Designing a minibinder against a DUF695 protein

The target is a DUF695 domain-containing protein from Alcaligenaceae.

Target sequence: MSSIFPGDLWSIGEAQVNGLPVVVRFRTGLPAEPARQRADNLIIISWPYAGIDSGMPNDEDKQHTNRFEEAIEKGFDDSDIGVQVACLTGNHQKEWRFYTHDVEAFLDAFNICLAGHPTYPIQLGTYKDPDWNGLAGLQPKGSDQLH

Starting binder: QLNFLPGSLEERRGLRVRPFGPNSELIERMLNADEPPTEEELKEFRQVLKNASPEARDVLEDYIERLQARFAAKAKR

The two are predicted to dock like this:
Amino acid sequence: MSSIFPGDLWSIGEAQVNGLPVVVRFRTGLPAEPARQRADNLIIISWPYAGIDSGMPNDEDKQHTNRFEEAIEKGFDDSDIGVQVACLTGNHQKEWRFYTHDVEAFLDAFNICLAGHPTYPIQLGTYKDPDWNGLAGLQPKGSDQLH
Amino acid sequence: QLNFLPGSLEERRGLRVRPFGPNSELIERMLNADEPPTEEELKEFRQVLKNASPEARDVLEDYIERLQARFAAKAKR
């Protein structure tokens, strides 16, 4: 499933939300249309944290969110169930975006990834997104400055 | 313990994402690399950090530290 991204390439940049900086790490480009039409459910996992005044995480927030992030990245590596497409850090939260063809199967695999972990303070949203706007909207629009 | 995320997809759909200056490709190469960063790459990375907001620098450094730890773990295998 991760092979739906040729080259397995990631991009990183900075955005603003509520006037606060947000670091955005996201897959470079979109997969082909058949893969998008199959995996048409967007999963957003959000971890609100207090952090520092800039909205960035403090050391404890980083330690705890990193432990969670490593578990879900490992659990969905080469998975047919879900593929991570983005991670956003800032504005007093960390957020992970996935696409899946089967939300119930995703949630089952997600719980397996976290077996033996403590309860994390996360919120989860699911959305029909066959056009993949949750990733397309992160791609640079002023690409003339990048090329 | 899963709580539902409030809000619509339209509120989260996209952001105006900007690169970290002209050397943002270095950070991306380091994140995607199969080998640990060289001393030259780490020196260039510090220059790229100057183009990031001061607030974002800690997050970028954390990503690089985690990358270095991952390669150190692989080297022990």

All structures and binding effects described here are computed predictions, and none has been measured.

1. The binder's Arg12 touches target Ile44 and makes a backbone hydrogen bond to Arg97, while its Tyr63 rests on target Ile12 and Arg25. Do R12V and Y63Q leave the target more firmly bound? Prediction: No, about as firmly, so the starting design stays. Valine keeps the arginine's contacts and adds target Tyr127, and glutamine hydrogen-bonds to target Arg25, perhaps making up for the lost ring.

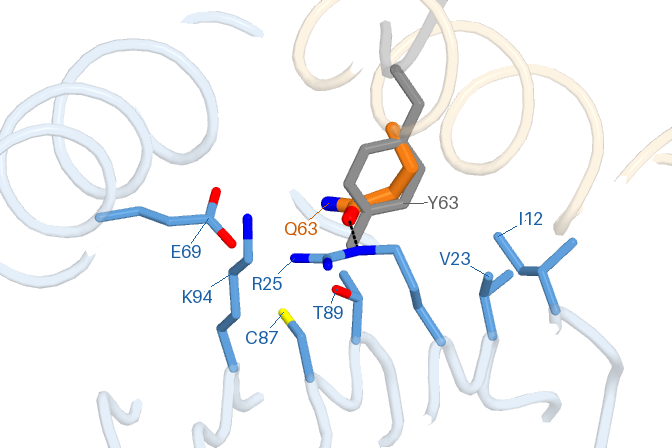
Y63Q, with the old side chain gray, the new one orange, and target residues including Ile12 and Arg25 blue. Each close-up shows one of several predicted models, with close polar atoms joined by dashes; the text counts only contacts that most of the models share.

2. Binder Leu15 lies against target Ala15, Val17 and Leu138, and binder Glu28 touches target Ser11 and hydrogen-bonds to the Ile12 backbone. Will L15Y and E28Y let the binder engage more strongly? Prediction: No, about as strongly, and neither is kept. The new Tyr15 meets target Val17 and Leu88, and the new Tyr28 reaches target Trp10, Thr28 and His147, apparently an even trade.

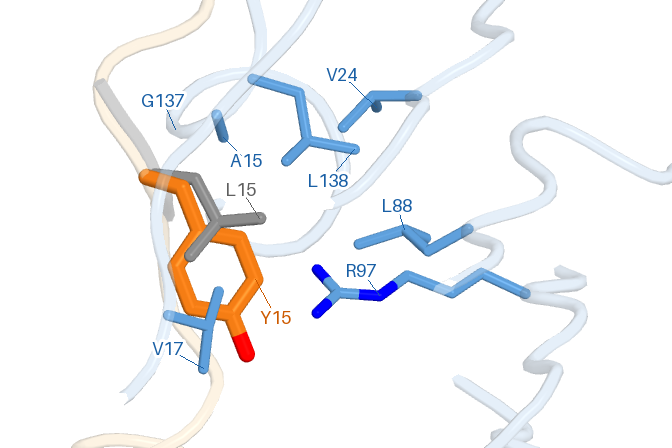
L15Y beside target Ala15, Val17, Leu88 and Leu138.

3. Binder Val17 nestles among target Gly13, Val24, Phe26 and Leu138, and its loop neighbor Arg18 pairs backbones with target Glu14. Briefly: V17I plus R18Q, and binding? Prediction: No real effect, so the running best stands. Isoleucine fits the same hydrophobic pocket, and glutamine preserves a hydrogen bond that uses no side-chain atoms.

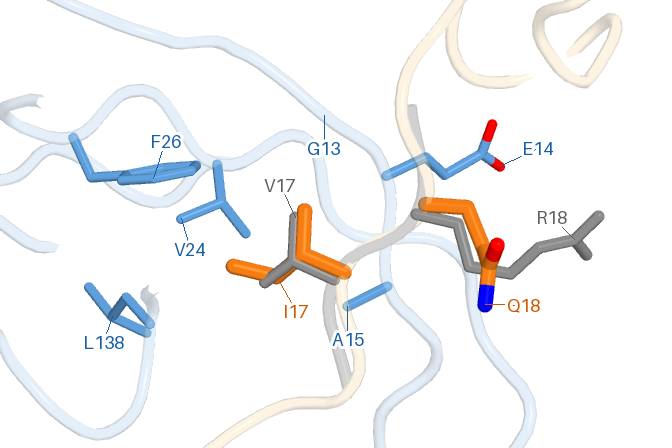
V17I and R18Q with target Glu14, Val24, Phe26 and Leu138.

4. The pocket replacement V17I now comes with V59L in the binder's third helix, where valine touches target Val23, Pro57 and Thr89. Is this variant worse at binding than the running best? Prediction: No, they're comparable, and nothing is carried forward. Isoleucine again keeps the pocket contacts, while leucine holds target Val23 and Thr89 but loses Pro57. The extra bulk seems to buy nothing.

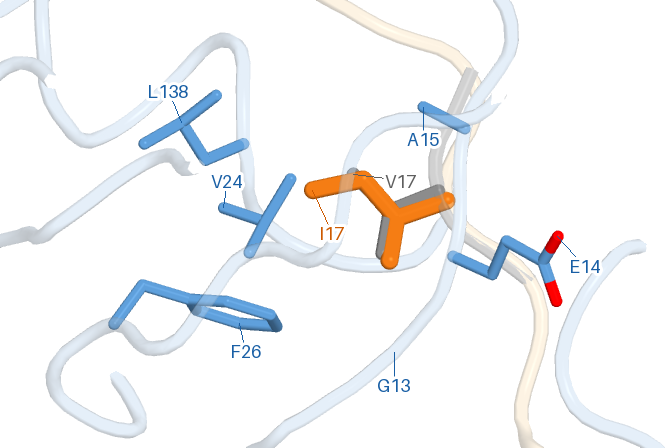
V17I among target Gly13, Val24, Phe26 and Leu138.

5. The same two binder valines, one in the pocket and one against target Val23, both become leucine. Statement: V17L with V59L would impair recognition of the target. True? Prediction: True, recognition would be impaired, and the pair is dropped. The binder can no longer be placed reliably. Only position 17 differs from round 4, suggesting that the pocket prefers the beta-branched shape of valine and isoleucine.

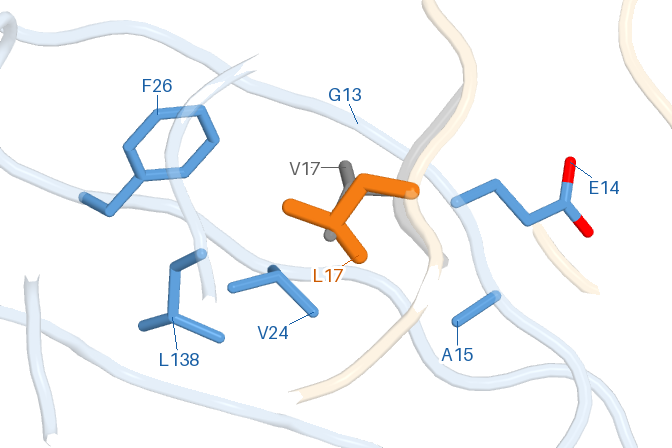
V17L with target Gly13, Val24, Phe26 and Leu138.

6. Binder Gln1 has no lasting contact, and binder Arg18 makes its backbone bond to target Glu14. I'm curious: do Q1I and R18S give a firmer hold than the running best? Prediction: No, about as firm, so neither stays. Isoleucine picks up target Thr119 and serine retains the backbone bond, another hint that the side chain at 18 matters little.

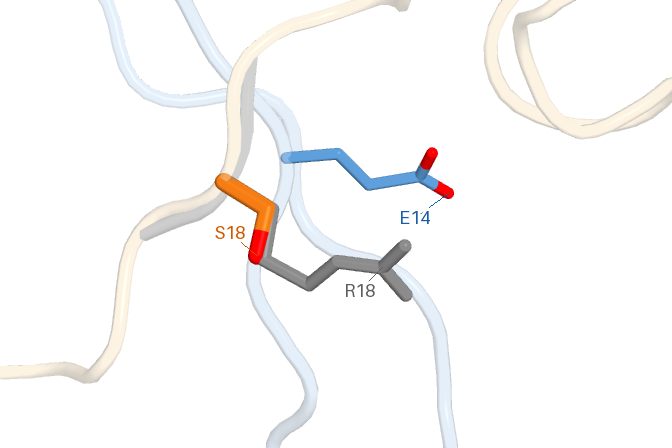
R18S next to target Glu14.

7. In the binder's long loop, Gly7 grazes target Tyr127, and binder Phe20 covers target Ile12, Gly13, Glu14 and Val23. Will G7F and F20L let the binder engage more strongly? Prediction: Yes, more strongly, making this the running best. The new Phe7 settles against target Tyr127, while binder Leu20 gives up target Val23 but pairs backbones with Ile12. Aromatic packing, the added bond along the target strand, or both could be responsible.

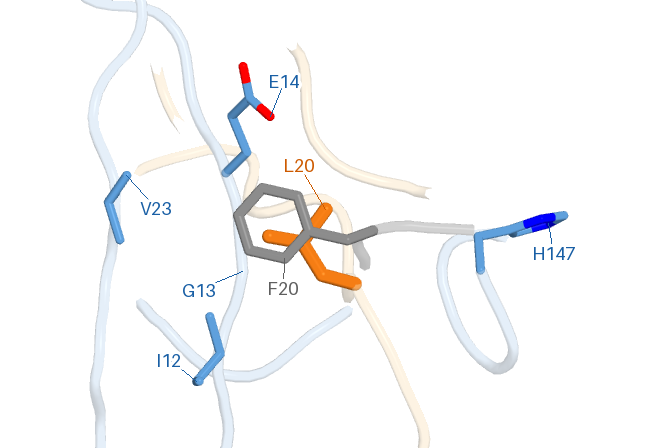
F20L alongside target Ile12, Gly13, Glu14 and Val23.

8. In the running best, binder Leu2 touches target Leu107, Phe110 and Leu124, and Leu31 in the binder's first helix touches target Arg25. Briefly: L2P plus L31I, and binding? Prediction: The pair improves it, and both are kept. The binder shifts, leaving its Pro2 without a stable partner and setting its Ile31 against target Trp10, Ser11 and Ile12. Binder Asn32 also hydrogen-bonds to the target's Trp10 backbone. A better-seated helix may outweigh the losses near the N-terminus.

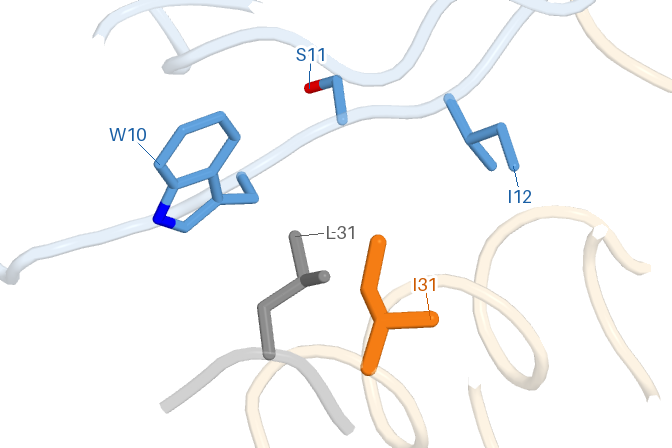
L31I with target Trp10, Ser11 and Ile12, the old binder overlaid on the new pose.

9. Binder Leu5 and Ile64 have no consistent partners at this point, and binder Pro6 only skims target residues including Ile44 and Gln93. Is the L5F, P6G, I64V variant worse at binding than the running best? Prediction: Yes, worse, so it is set aside. None of the new residues holds on to the target, and the contacts offer no clear explanation. Glycine may loosen the loop, or valine may support the helix less well.

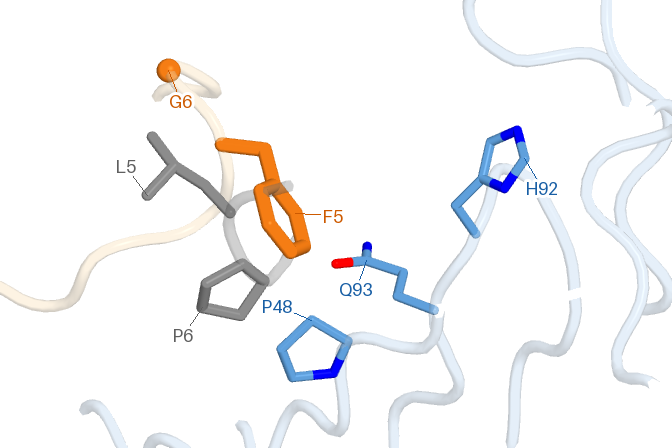
P6G and L5F near target Pro48, His92 and Gln93, the old binder overlaid on the new pose.

10. Binder Phe4 brushes target Ser46, Gln93 and Gln123, while binder Glu55 rests on target Pro21 and Met56, near the similarly charged Glu14. Statement: F4I with E55V would impair recognition. True? Prediction: True, it would be impaired, and the running best stands. Isoleucine finds no lasting contact, while valine keeps the packing and removes the charge conflict. Any relief may be outweighed by the missing ring or by valine's poor fit to a helix.

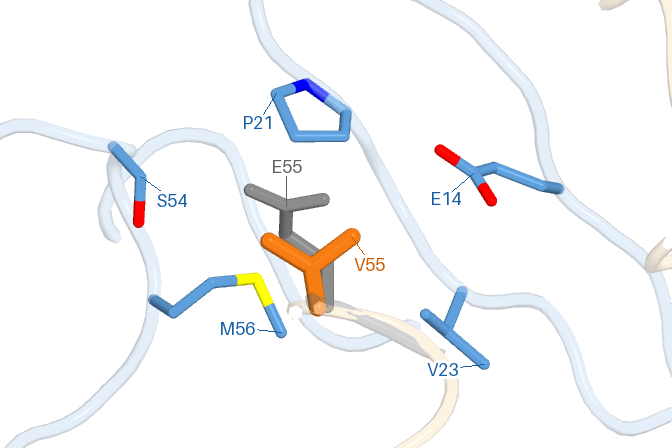
E55V beside target Glu14, Pro21 and Met56.

11. Neither Gly14 in the binder's loop nor Val48 in its second helix reliably touches the target. Do G14R and V48A leave the target more firmly bound? Prediction: Yes, more firmly, and both join the running best. Neither new residue makes a lasting contact, although binder Arg12 now touches target Ile44. The contacts do not really account for the gain, which may be indirect.

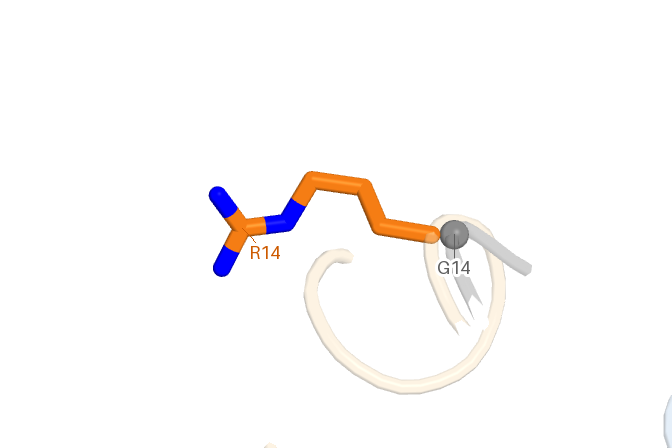
G14R, with no target residue close enough to draw.

12. Binder Asn32 sits against target Leu9 and Trp10, hydrogen-bonding to the latter's backbone, and binder Glu55 lies on target Pro21 and Met56. Will N32Y and E55Y let the binder engage more strongly? Prediction: No, far less strongly, and both are discarded. No dependable arrangement of the complex emerges. Losing the asparagine's hydrogen bond, or crowding either site with a ring, could be the cause.

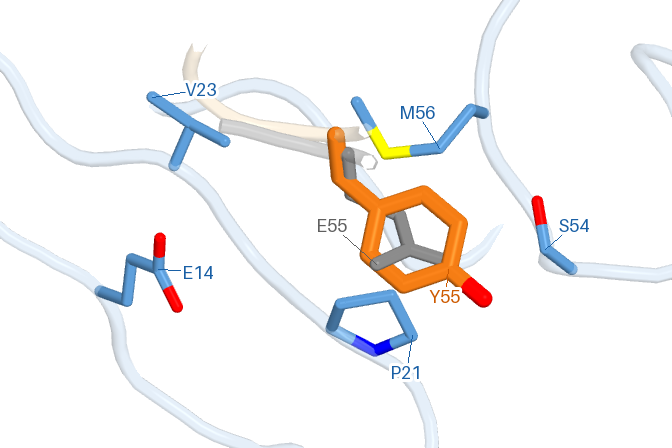
E55Y with target Glu14, Pro21, Ser54 and Met56.

13. Binder Leu15 now makes only glancing contact around target Val17 and Leu138, while binder Glu55 still meets target Pro21 and Met56. Briefly: L15Y plus E55S, and binding? Prediction: The pair impairs it and is not kept. Tyrosine spreads over target Ala15, Val17, Val22, Leu88 and Leu138, and serine keeps the glutamate's packing partners, so contacts do not explain the loss. L15Y was part of a neutral pair in round 2, which casts suspicion on E55S, though the binder has since changed.

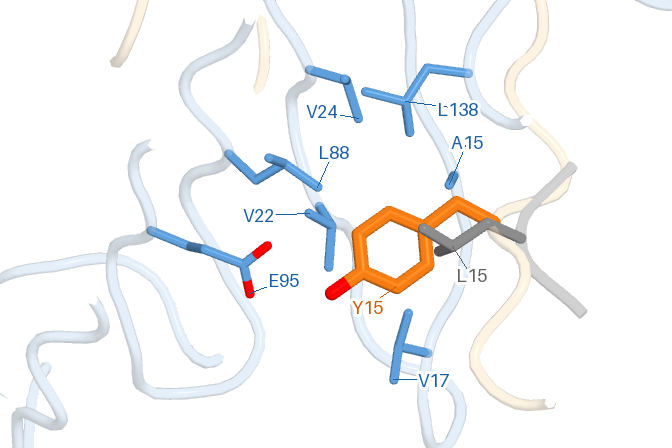
L15Y among target Ala15, Val17, Val22, Leu88 and Leu138.

14. Binder Val17 fills its hydrophobic pocket, and binder Glu28 touches target Ser11 and hydrogen-bonds to the Ile12 backbone. Is the V17K, E28D variant worse at binding than the running best? Prediction: Yes, far worse, so it is dropped. Lysine retains only target Phe26, and the shorter aspartate loses the hydrogen bond. A charge in a greasy pocket is probably costly, though both replacements may contribute.

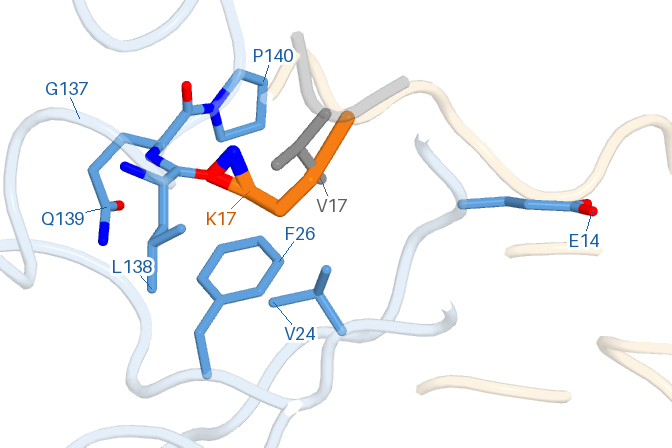
V17K with target Val24, Phe26 and Leu138.

15. Binder Leu5 now lies on target Ile44, Gln123, Leu124 and Gly125, binder Leu9 has no regular partner, and binder Leu60 touches target Ile12. Statement: L5F, L9G and L60V would impair recognition. True? Prediction: Not true; recognition would improve, and all three are kept. The new Phe5 touches target Gln123 and makes a backbone hydrogen bond to Tyr127, while valine scarcely reaches target Ile12. Binder Phe7 gains packing against target Leu42, Ile44 and Tyr127, perhaps because glycine lets the loop resettle. L5F also appeared in round 9, so any benefit from it may depend on its neighbors.

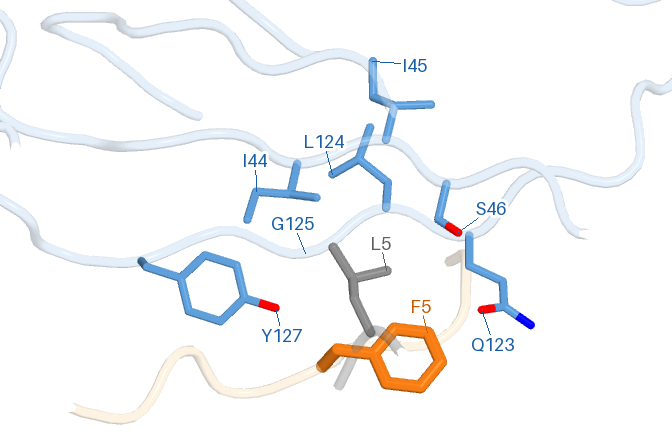
L5F beside target Ile44, Gln123, Gly125 and Tyr127.

16. Asn51 in the binder's second helix and Arg77 at its C-terminus make no persistent target contact. Do N51A and R77Q give a firmer hold than the running best? Prediction: No, about as firm, and neither is adopted. The new residues do not engage the target either, which probably explains the tie.

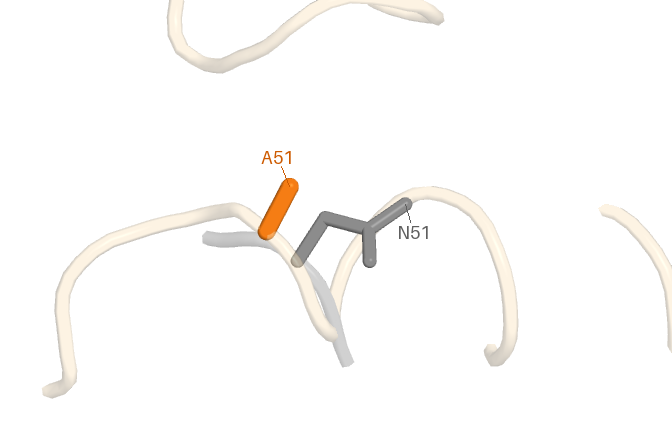
N51A, with no target residue near enough to show.

The overall best comes from round 15 and carries L2P, L5F, G7F, L9G, G14R, F20L, L31I, V48A and L60V. It is predicted to bind far better than the starting design, with a confidently modelled interface.

Final binder: QPNFFPFSGEERRRLRVRPLGPNSELIERMINADEPPTEEELKEFRQALKNASPEARDVVEDYIERLQARFAAKAKR

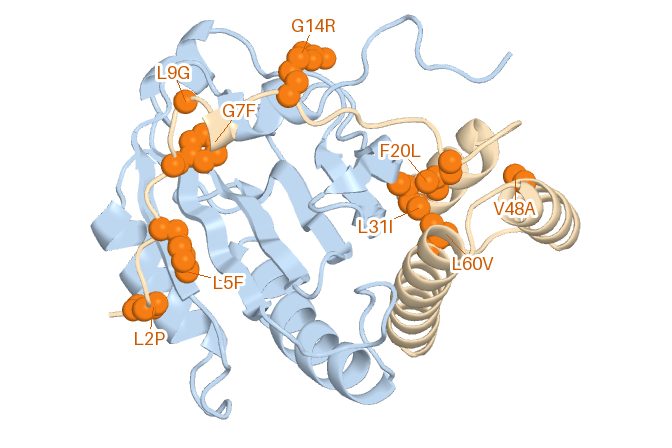
The final complex, with the target pale blue, the binder pale orange, and side chains that differ from the start as orange spheres.

So what does this target want? The predictions favor a loop that lays hydrophobic side chains along the target's strands. Binder position 17 suits valine or isoleucine against target Val24, Phe26 and Leu138. Phenylalanines at 5 and 7, near target Gln123 and Tyr127, and leucine at 20 belong to the best design, though each arrived with other replacements. Position 18 works through its backbone and tolerates different polar side chains.

On the helices, the predictions favor binder Glu28, Ile31 and Asn32 along target residues 9 to 12, combining packing with hydrogen bonds to the target backbone. An aliphatic residue at binder position 59 covers target Val23 and Thr89. Charges pair up nearby in the final model, binder Asp58 with target Lys62 and binder Arg66 and Arg70 with target Glu69, Glu70 and Glu73, although no round tests these pairs.

The clearest thing to avoid is leucine at 17, and probably lysine there too. The predictions also argue for keeping binder Glu55 despite its like-charged neighbor, since every variant that replaces it fares worse. Those replacements never come alone, and the same caveat applies to the warnings against N32Y, E28D, P6G and F4I.